How does an antibody grip a surface where greasy side chains sit among charges? This site on an ABM domain-containing protein from Novosphingobium spans strands and helices, mixing nonpolar groups that favor burial with polar ones that need partners once water is displaced. Every structure here is computed, and every change in binding is a prediction rather than a measurement.

Target: MAIGGLVRLVPKPGAEAELLERVRDIVEDVRGEPGNVVAYVLRDDANPDDVLMFELFADDAAIAAHRAAPHSHEKGPKIAALLAKPMESQFVETRESLG

Starting antibody Fv: VH: EVKLVESGGGLVAPGGSLKLSCAASGFTFSKHSMSWVRQTPEKRLEWVAYISNDGSLKYYPDTVKGRFTISRDNAKNTLYLQMSSLKSEDTAIYYCIRYENGDQYWGQGTTLTVSS VL: DVLMTQTPLSLPVSLGDQASISCRSSQTEYSIFGWNSLEWYLQKPGQSPKLLIYRNTNRASGVPDRFSGSGSGTDFTLKISRVEAEDLGVYYCFQNSGPHSTFGGGTKLEIK

Predicted complex (target, then binder):
């Protein structure tokens, strides 16, 4: 079973474009992680300035590696500084087997 | 029947070194990540080390980084914590933990005292 | 590192009361998804801590449904709908943020 998250990032006024650029950048790093299954940057049609993410990881070890990754430590604080409020997140798990 | 048994605690002078062991049984040790957590005399809990199932990923909080090393021997079903440059602040009960979402197991702990 | 502020420090209750314990993280900047993975633990006298809640809201195996976790981001709550004598002890929250993982200072749930 893969474990992942649905995440909403709400930008500070005026930070919308920079937030999207920085999120796209770190998501490319996340896609390069050995245990990443998928990572998407999504647009919410109802709230188009918000940045949504969907990520799945193969197992608990993949998530532990993601949390410890240099890009998480190096890029996360800069993203957090652009947010109007803390990230809203929801953990998910696949009901289907991978592959 | 999961069992985690810590050993190797004792009394050590400041600046000294000590290696803790944790013997695991009742599960497939090599499939599980492991952690060490300590509890101070003031009852505060502190996570001190993580190691992945195959040993390829290890990390530590800044309070012990550079002084503590977690390791495992999957052939012997044993987890280790090598501690050096010990300080009085390292005095605690040290717990070995099979760390899993929803299915964790904690040992009974072994006590380290760092005192002159 | 992240500071986890847990309130109250002591929570006196009568049996059958609802209890609510708060945990607040000082930062949200680690990992894009889910690095505020919050766990709750109960430590009864003379025992090792035991996991109650993982990934913010999920009850660990064998934990009664009177325990519920909620929250995301920086603010998290553990609720006990009807306190029983076996629920007494010290509750700890723990934010799993990889190398920045941190426990709260504890909340003692005790009889009024």
């Amino acid at each position: 079973m893969a474990i992942g998250g649905l995440v909403r990032l709400v930008p500070k006024p005026g930070a919308e474009a920079e937030l999207l650029e920085r999120v796209r950048d770190i998501v490319e790093d996340v896609r390069g992680e050995p245990g990443n299954v998928v990572a998407y940057v999504l647009r919410d049609d109802a709230n188009p300035d918000d940045v949504l993410m969907f990520e799945l990881f193969a197992d608990d070890a993949a998530i532990a590696a993601h949390r410890a990754a240099p890009h998480s430590h190096e890029k996360g604080p800069k993203i957090a500084a652009l947010l109007a409020k803390p990230m809203e997140s929801q953990f998910v798990e696949t009901r289907e087997s991978l592959g | 029947e999961v069992k985690l048994v810590e050993s190797g605690g004792g009394l050590v002078a400041p600046g000294g070194s000590l290696k803790l062991s944790c013997a695991a049984s009742g599960f497939t040790f090599s499939k599980h990540s492991m952690s060490w957590v300590r509890q101070t005399p003031e009852k505060r809990l502190e996570w001190v080390a993580y190691i992945s199932n195959d040993g390829s990923l290890k990390y530590y909080p800044d309070t012990v980084k550079g002084r503590f090393t977690i390791s495992r021997d999957n052939a012997k079903n044993t987890l280790y914590l090598q501690m050096s440059s010990l300080k009085s602040e390292d005095t605690a009960i040290y717990y070995c933990i099979r760390y899993e979402n929803g299915d964790q197991y904690w040992g009974q702990g072994t006590t380290l005292t760092v005192s002159s | 590192d992240v500071l986890m502020t847990q309130t109250p420090l002591s929570l006196p209750v009568s049996l059958g009361d609802q209890a609510s314990i708060s945990c607040r993280s000082s930062q949200t900047e680690y990992s894009i998804f889910g690095w505020n993975s919050l766990e709750w633990y109960l430590q009864k006298p003379g025992q090792s801590p035991k996991l109650l809640i993982y990934r913010n809201t999920n009850r660990a195996s064998g934990v009664p449904d009177r325990f519920s976790g909620s929250g995301s981001g920086t603010d998290f709550t553990l609720k006990i709908s009807r306190v029983e004598a076996e629920d007494l002890g010290v509750y700890y929250c723990f934010q799993n943020s990889g190398p920045h993982s941190t426990f709260g200072g504890g909340t003692k749930l005790e009889i009024k």

Antibody residues carry HC or LC for heavy or light chain, and unprefixed residues are the target's. Numbering is sequential along each chain. Each trial was built on and compared with the best design so far, the template, which only a better-ranked variant replaced.

Trial 1 combined HC L57W, HC Y59H and LC S31A. The two HC residues had covered A64, A65 and A68, while the serine grazed H66 and M87. The variant ranked far worse. No reliable pose emerged, leaving the cause unclear.

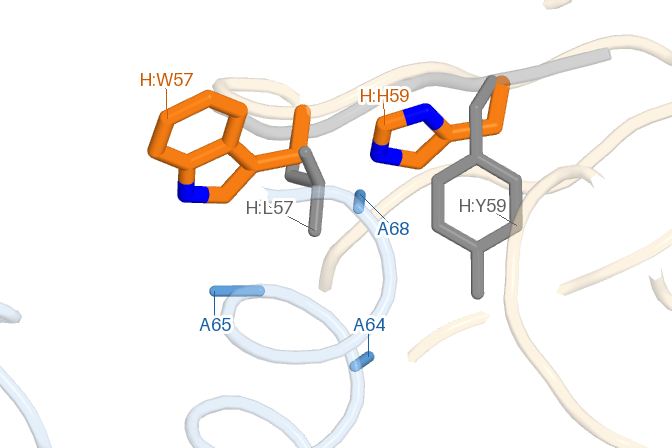
HC L57W and HC Y59H overlaid on the template's pose by A64, A65 and A68, with old side chains gray, new ones orange and target residues blue. The close-ups each come from a single predicted structure, whose polar contacts are dashed; the text follows the consensus of the predictions, so the two can differ.

Trial 2 paired HC E100D, at a glutamate near the like-charged D60, with LC S31Y, at the serine grazing H66 and M87. Predicted binding hardly changed. The tyrosine reached G76, P77 and A80, but other LC contacts with P77 and F91 disappeared, perhaps cancelling the gain. Aspartate preserved the charge conflict.

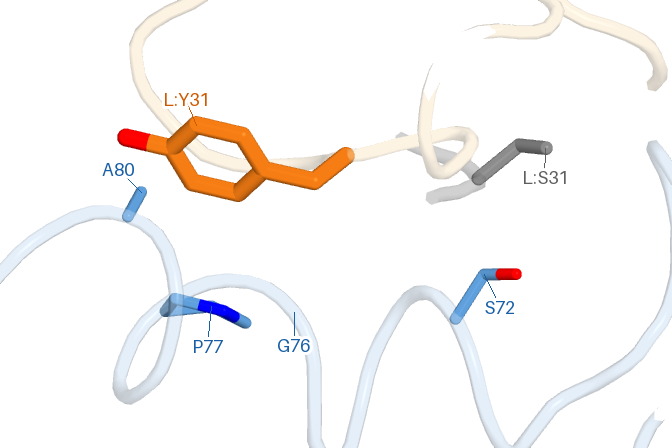
LC S31Y by G76, P77 and A80, with the template overlaid on the new pose.

Trial 3 made HC S52N, HC L57Q, LC S31E and LC P99E. The serines had little or no contact, the leucine rested on A64 and A65, and the proline on A68. The calculation strongly disfavored it. The replacements at most brushed the target, and HC N101 lost its hydrogen bond to D60, suggesting a looser hold on that helix.

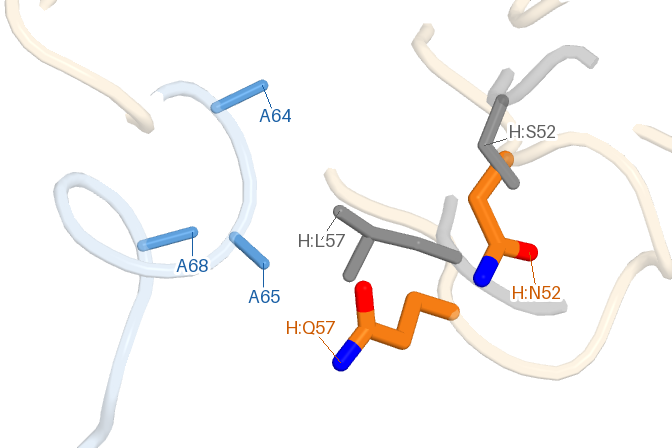
HC L57Q and HC S52N with A64, A65 and A68.

Trial 4 tried LC W35L and LC N56H, where tryptophan had skimmed R67 and asparagine lay against F91. The variant was predicted to bind better and became the template. Leucine settled against G4, G5, F57 and F91 and made a backbone hydrogen bond to R67, while histidine kept the F91 contact. Glycines leave room on a strand's face, which leucine plausibly filled well, though neither mutation was tested alone.

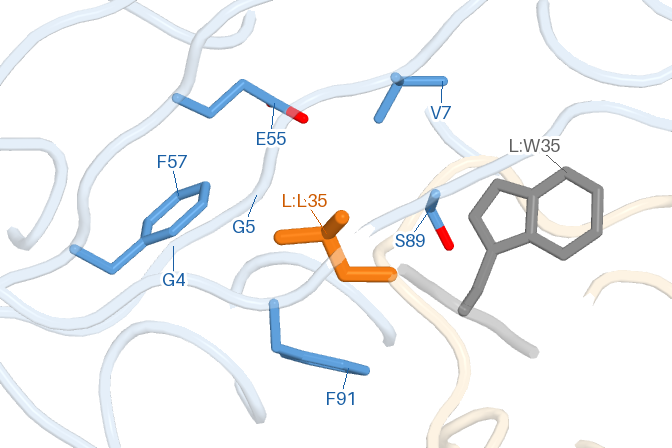
LC W35L with G4, G5, F57 and F91.

Trial 5 brought HC S33I, LC I32Y and LC G34I. The serine had no lasting contact, the isoleucine grazed R67 and M87, and the glycine made a backbone hydrogen bond to R67. The set was predicted to be tolerated, without gain. HC I33 met D60 and A61, and LC I34 leaned on R67, but LC Y32 found no partner and LC T74 left P86, possibly an even trade.

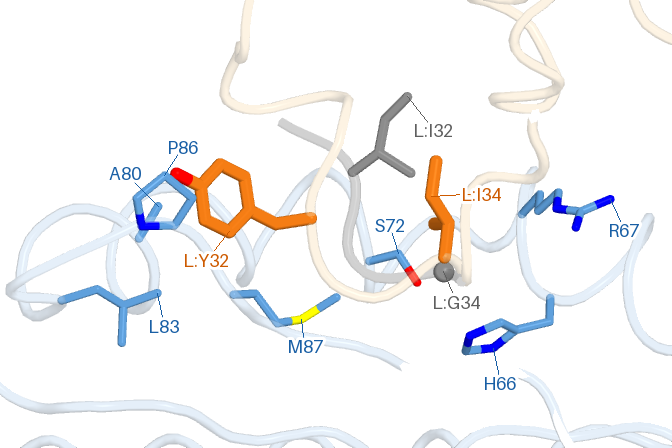
LC I32Y and LC G34I with R67, P86 and M87.

Trial 6 repeated LC I32Y and LC G34I, both near R67, alongside LC N36A, whose asparagine had brushed R67 and F91. The predicted effect was positive, and all three were kept. Tyrosine now lay on M87 and isoleucine on R67, while alanine remained marginal. Either the alanine helped the loop settle or omitting HC S33I mattered; the contacts could not say which.

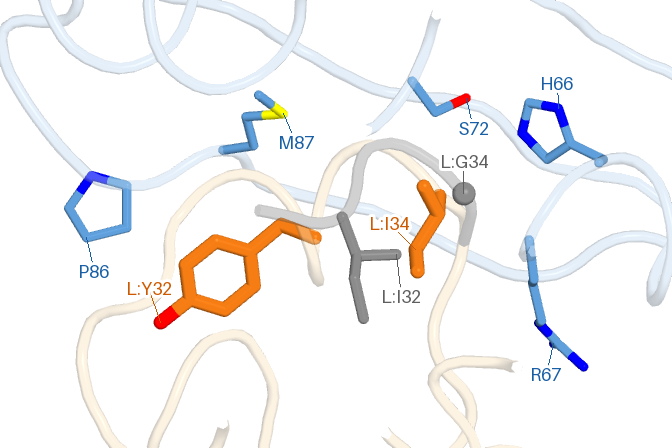
LC I32Y and LC G34I by R67 and M87, with the template overlaid on the new pose.

Trial 7 made HC N53T, HC Y59Q and LC N96E. HC N53 had grazed A61, the tyrosine covered A64 and A68, and LC N96 lay against R67. It ranked worse. Threonine lost contact, glutamine kept A68 and hydrogen-bonded to the A64 backbone, and glutamate touched R67 without a salt bridge. An aromatic ring may suit those alanines better than an amide.

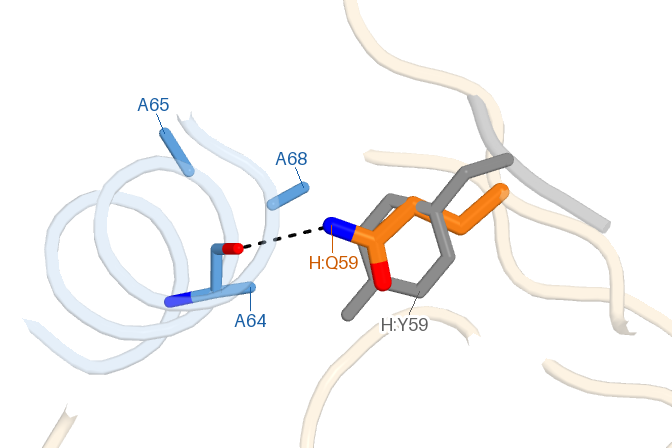
HC Y59Q with A64, A65 and A68.

In trial 8, HC S33I, HC M34F and HC Y99E replaced residues with no stable target contact. They were predicted to be very damaging. Isoleucine reached A64, but HC Y50 and HC L57 lost their packing there and shifted to other contacts. The mutations may have disturbed the antibody's own structure.

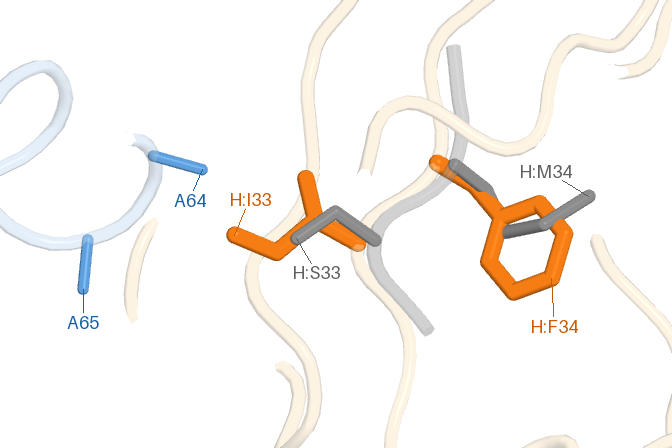
HC S33I and HC M34F by A64 and A65, with the template overlaid on the new pose.

Trial 9 revisited HC S52N, HC L57Q and LC P99E, now with LC F33I. The first three positions had touched the alanines from A61 to A68, and the phenylalanine nestled among L9, I26, M53, G76, I79 and M87. The calculation favored the variant, which became the template. LC I33 lay on R67, while the other replacements made little or no contact. LC Y32 now hydrogen-bonded to H73, and LC I34 sat against M53, H66 and M87. This rearrangement of the first LC binding loop may explain the gain, though no mutation was isolated.

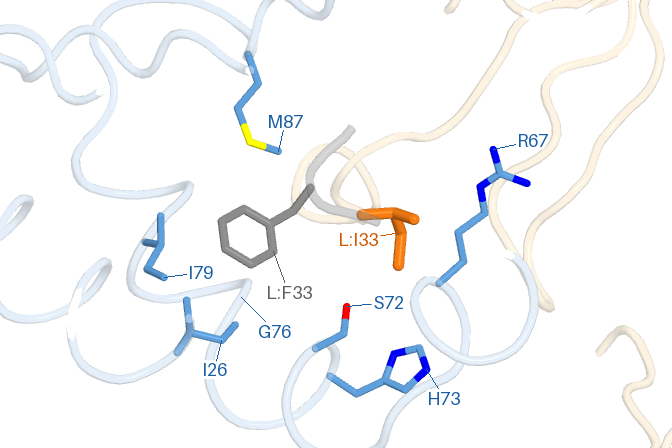
LC F33I with I26, R67, H73 and M87.

Trial 10 tested LC Y32S and LC I34L. The tyrosine had covered S72, H73, G76 and P77, and the isoleucine M53, H66 and M87. The pair was predicted to bind worse. Serine moved to M87 and leucine to R67, probably leaving the helix and the nonpolar patch less well covered.

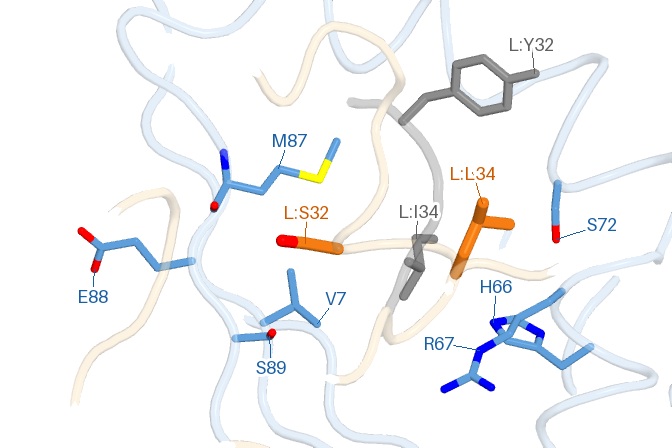
LC I34L and LC Y32S with H66, R67, S72 and M87.

Trial 11 combined HC E100S, LC Y32W and LC N96Y. The glutamate had only grazed D60, whereas the tyrosine hydrogen-bonded to H73 and the asparagine to R67. The predicted effect was strongly negative. Serine stayed marginal, tryptophan went to V7 and M87, and the new tyrosine merely leaned on R67. Losing those hydrogen bonds likely contributed.

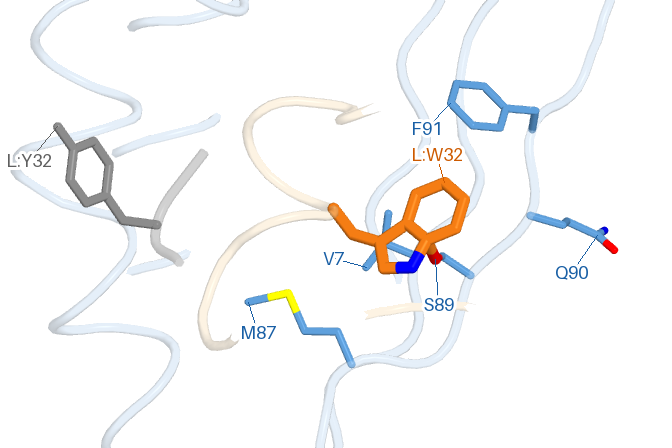
LC Y32W by V7 and M87, with the template overlaid on the new pose.

Trial 12 made LC Y32V, LC I33N and LC H56N, at residues touching the H73 helix, R67 and F91, respectively. The calculation disfavored it. Valine met G76 and A80, LC N33 only brushed M87, and LC N56 retained F91. Valine's side chain cannot hydrogen-bond to H73, and LC S37 lost its bond to R67, both plausible costs.

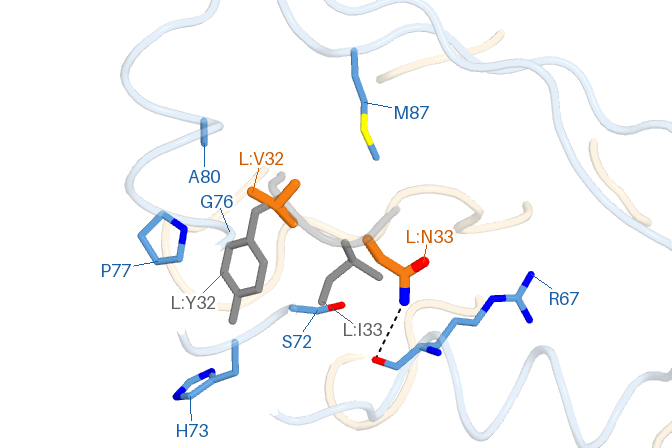
LC Y32V and LC I33N with R67, H73, G76 and A80.

Trial 13 introduced HC N101K, LC S31M and LC I34S. The asparagine had held D60, the serine skimmed A80 and M87, and the isoleucine covered M53, H66 and M87. The variant ranked about level and was not kept. Lysine formed a salt bridge with E93, methionine met P86, and the new serine hydrogen-bonded to E55 and H66. LC S37 and LC N96 lost their hydrogen bonds to R67, perhaps offsetting these gains.

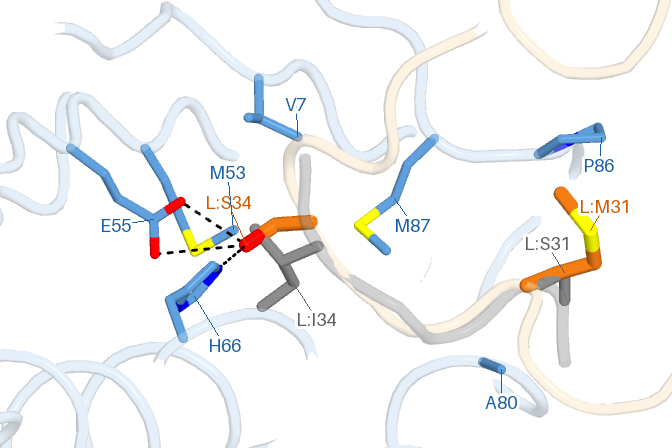
LC I34S and LC S31M with E55, H66 and P86.

Trial 14 tried HC Y50W, LC A36Q and LC R55V. The tyrosine had rested on A64, the alanine grazed R67 and F91, and the arginine lay across I3 and F91 while pairing with E93. The variant was predicted to bind far worse. Valine cannot form that salt bridge, but without a trustworthy pose the cause remained uncertain.

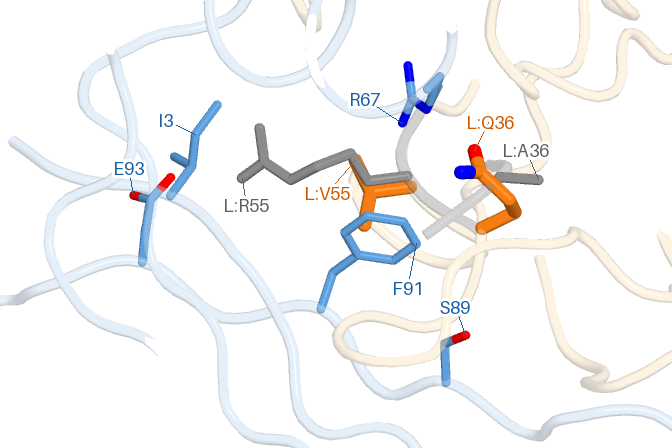
LC R55V and LC A36Q overlaid on the template's pose by I3, R67, F91 and E93.

Trial 15 paired HC E100Y with LC L35W. The glutamate had skimmed D60, and the leucine sat on G4, G5, V7, F57 and F91. This was predicted to be highly damaging. Tyrosine stayed peripheral, while tryptophan kept the leucine's partners and added L6, H66 and a hydrogen bond to E55. These contacts did not explain the loss, though the larger ring may have strained the fit.

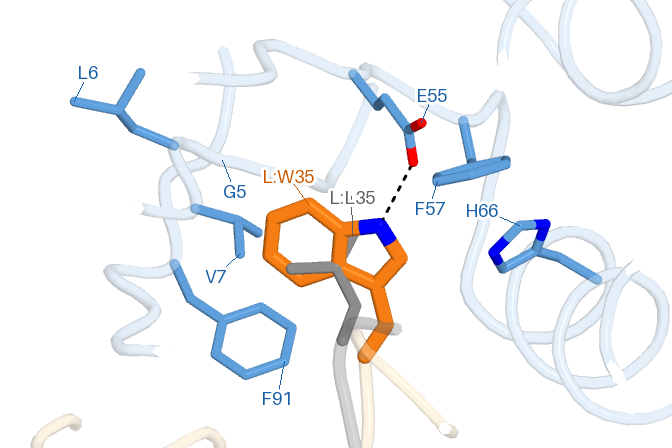
LC L35W with G5, V7, E55, H66 and F91.

Trial 16 made LC Y32D, LC S37G and LC G98P. The tyrosine had hydrogen-bonded to H73 and the serine to R67, which the glycine grazed. It ranked far worse. The pose shifted: proline met R67 and A68, but aspartate disengaged and the new glycine only brushed F91. Removing those polar anchors probably outweighed the added packing.

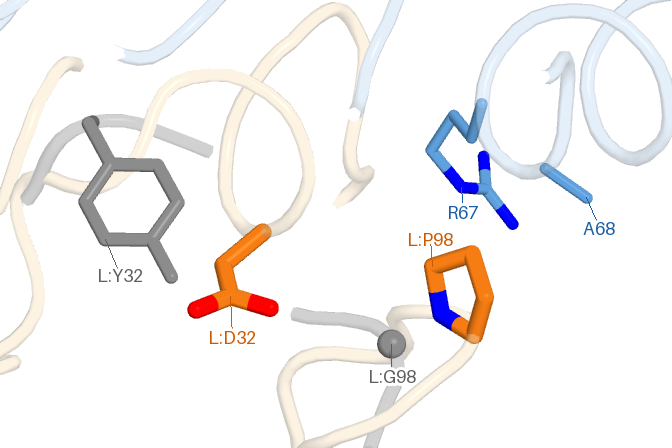
LC Y32D and LC G98P by R67 and A68, with the template overlaid on the new pose.

The best design came from trial 9 and was predicted to bind far better than the start, with a confidently modelled interface. It carried S52N and L57Q in HC, and I32Y, F33I, G34I, W35L, N36A, N56H and P99E in LC.

Final design: VH: EVKLVESGGGLVAPGGSLKLSCAASGFTFSKHSMSWVRQTPEKRLEWVAYINNDGSQKYYPDTVKGRFTISRDNAKNTLYLQMSSLKSEDTAIYYCIRYENGDQYWGQGTTLTVSS VL: DVLMTQTPLSLPVSLGDQASISCRSSQTEYSYIILASLEWYLQKPGQSPKLLIYRHTNRASGVPDRFSGSGSGTDFTLKISRVEAEDLGVYYCFQNSGEHSTFGGGTKLEIK

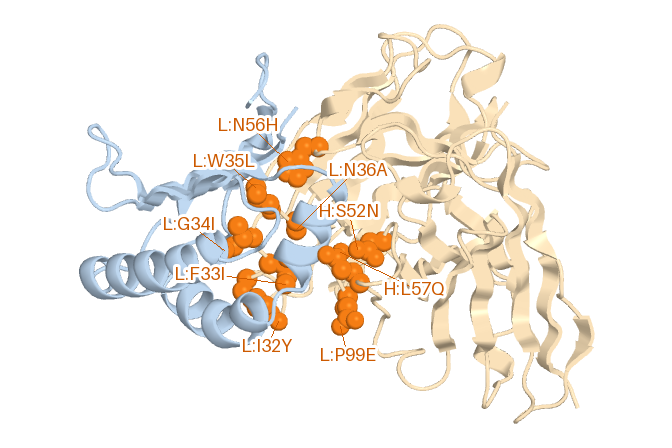
The final complex, with the target pale blue, the antibody pale orange and side chains differing from the start as orange spheres.

The predictions favored an interface centered on the first LC binding loop: leucine at LC 35 over the strand glycines, isoleucine at LC 34 against M53 and M87, and tyrosine at LC 32 to cover and hydrogen-bond to H73. Around these, small polar residues at LC 37 and LC 96 held R67, LC R55 paired with E93, and HC Y50 and HC Y59 covered the helix alanines. Because mutations came in groups, the warnings are tentative: avoid tryptophan at LC 35, replacing LC Y32, and giving up the bonds to R67 or E93. Extra contacts alone did not guarantee better predicted binding.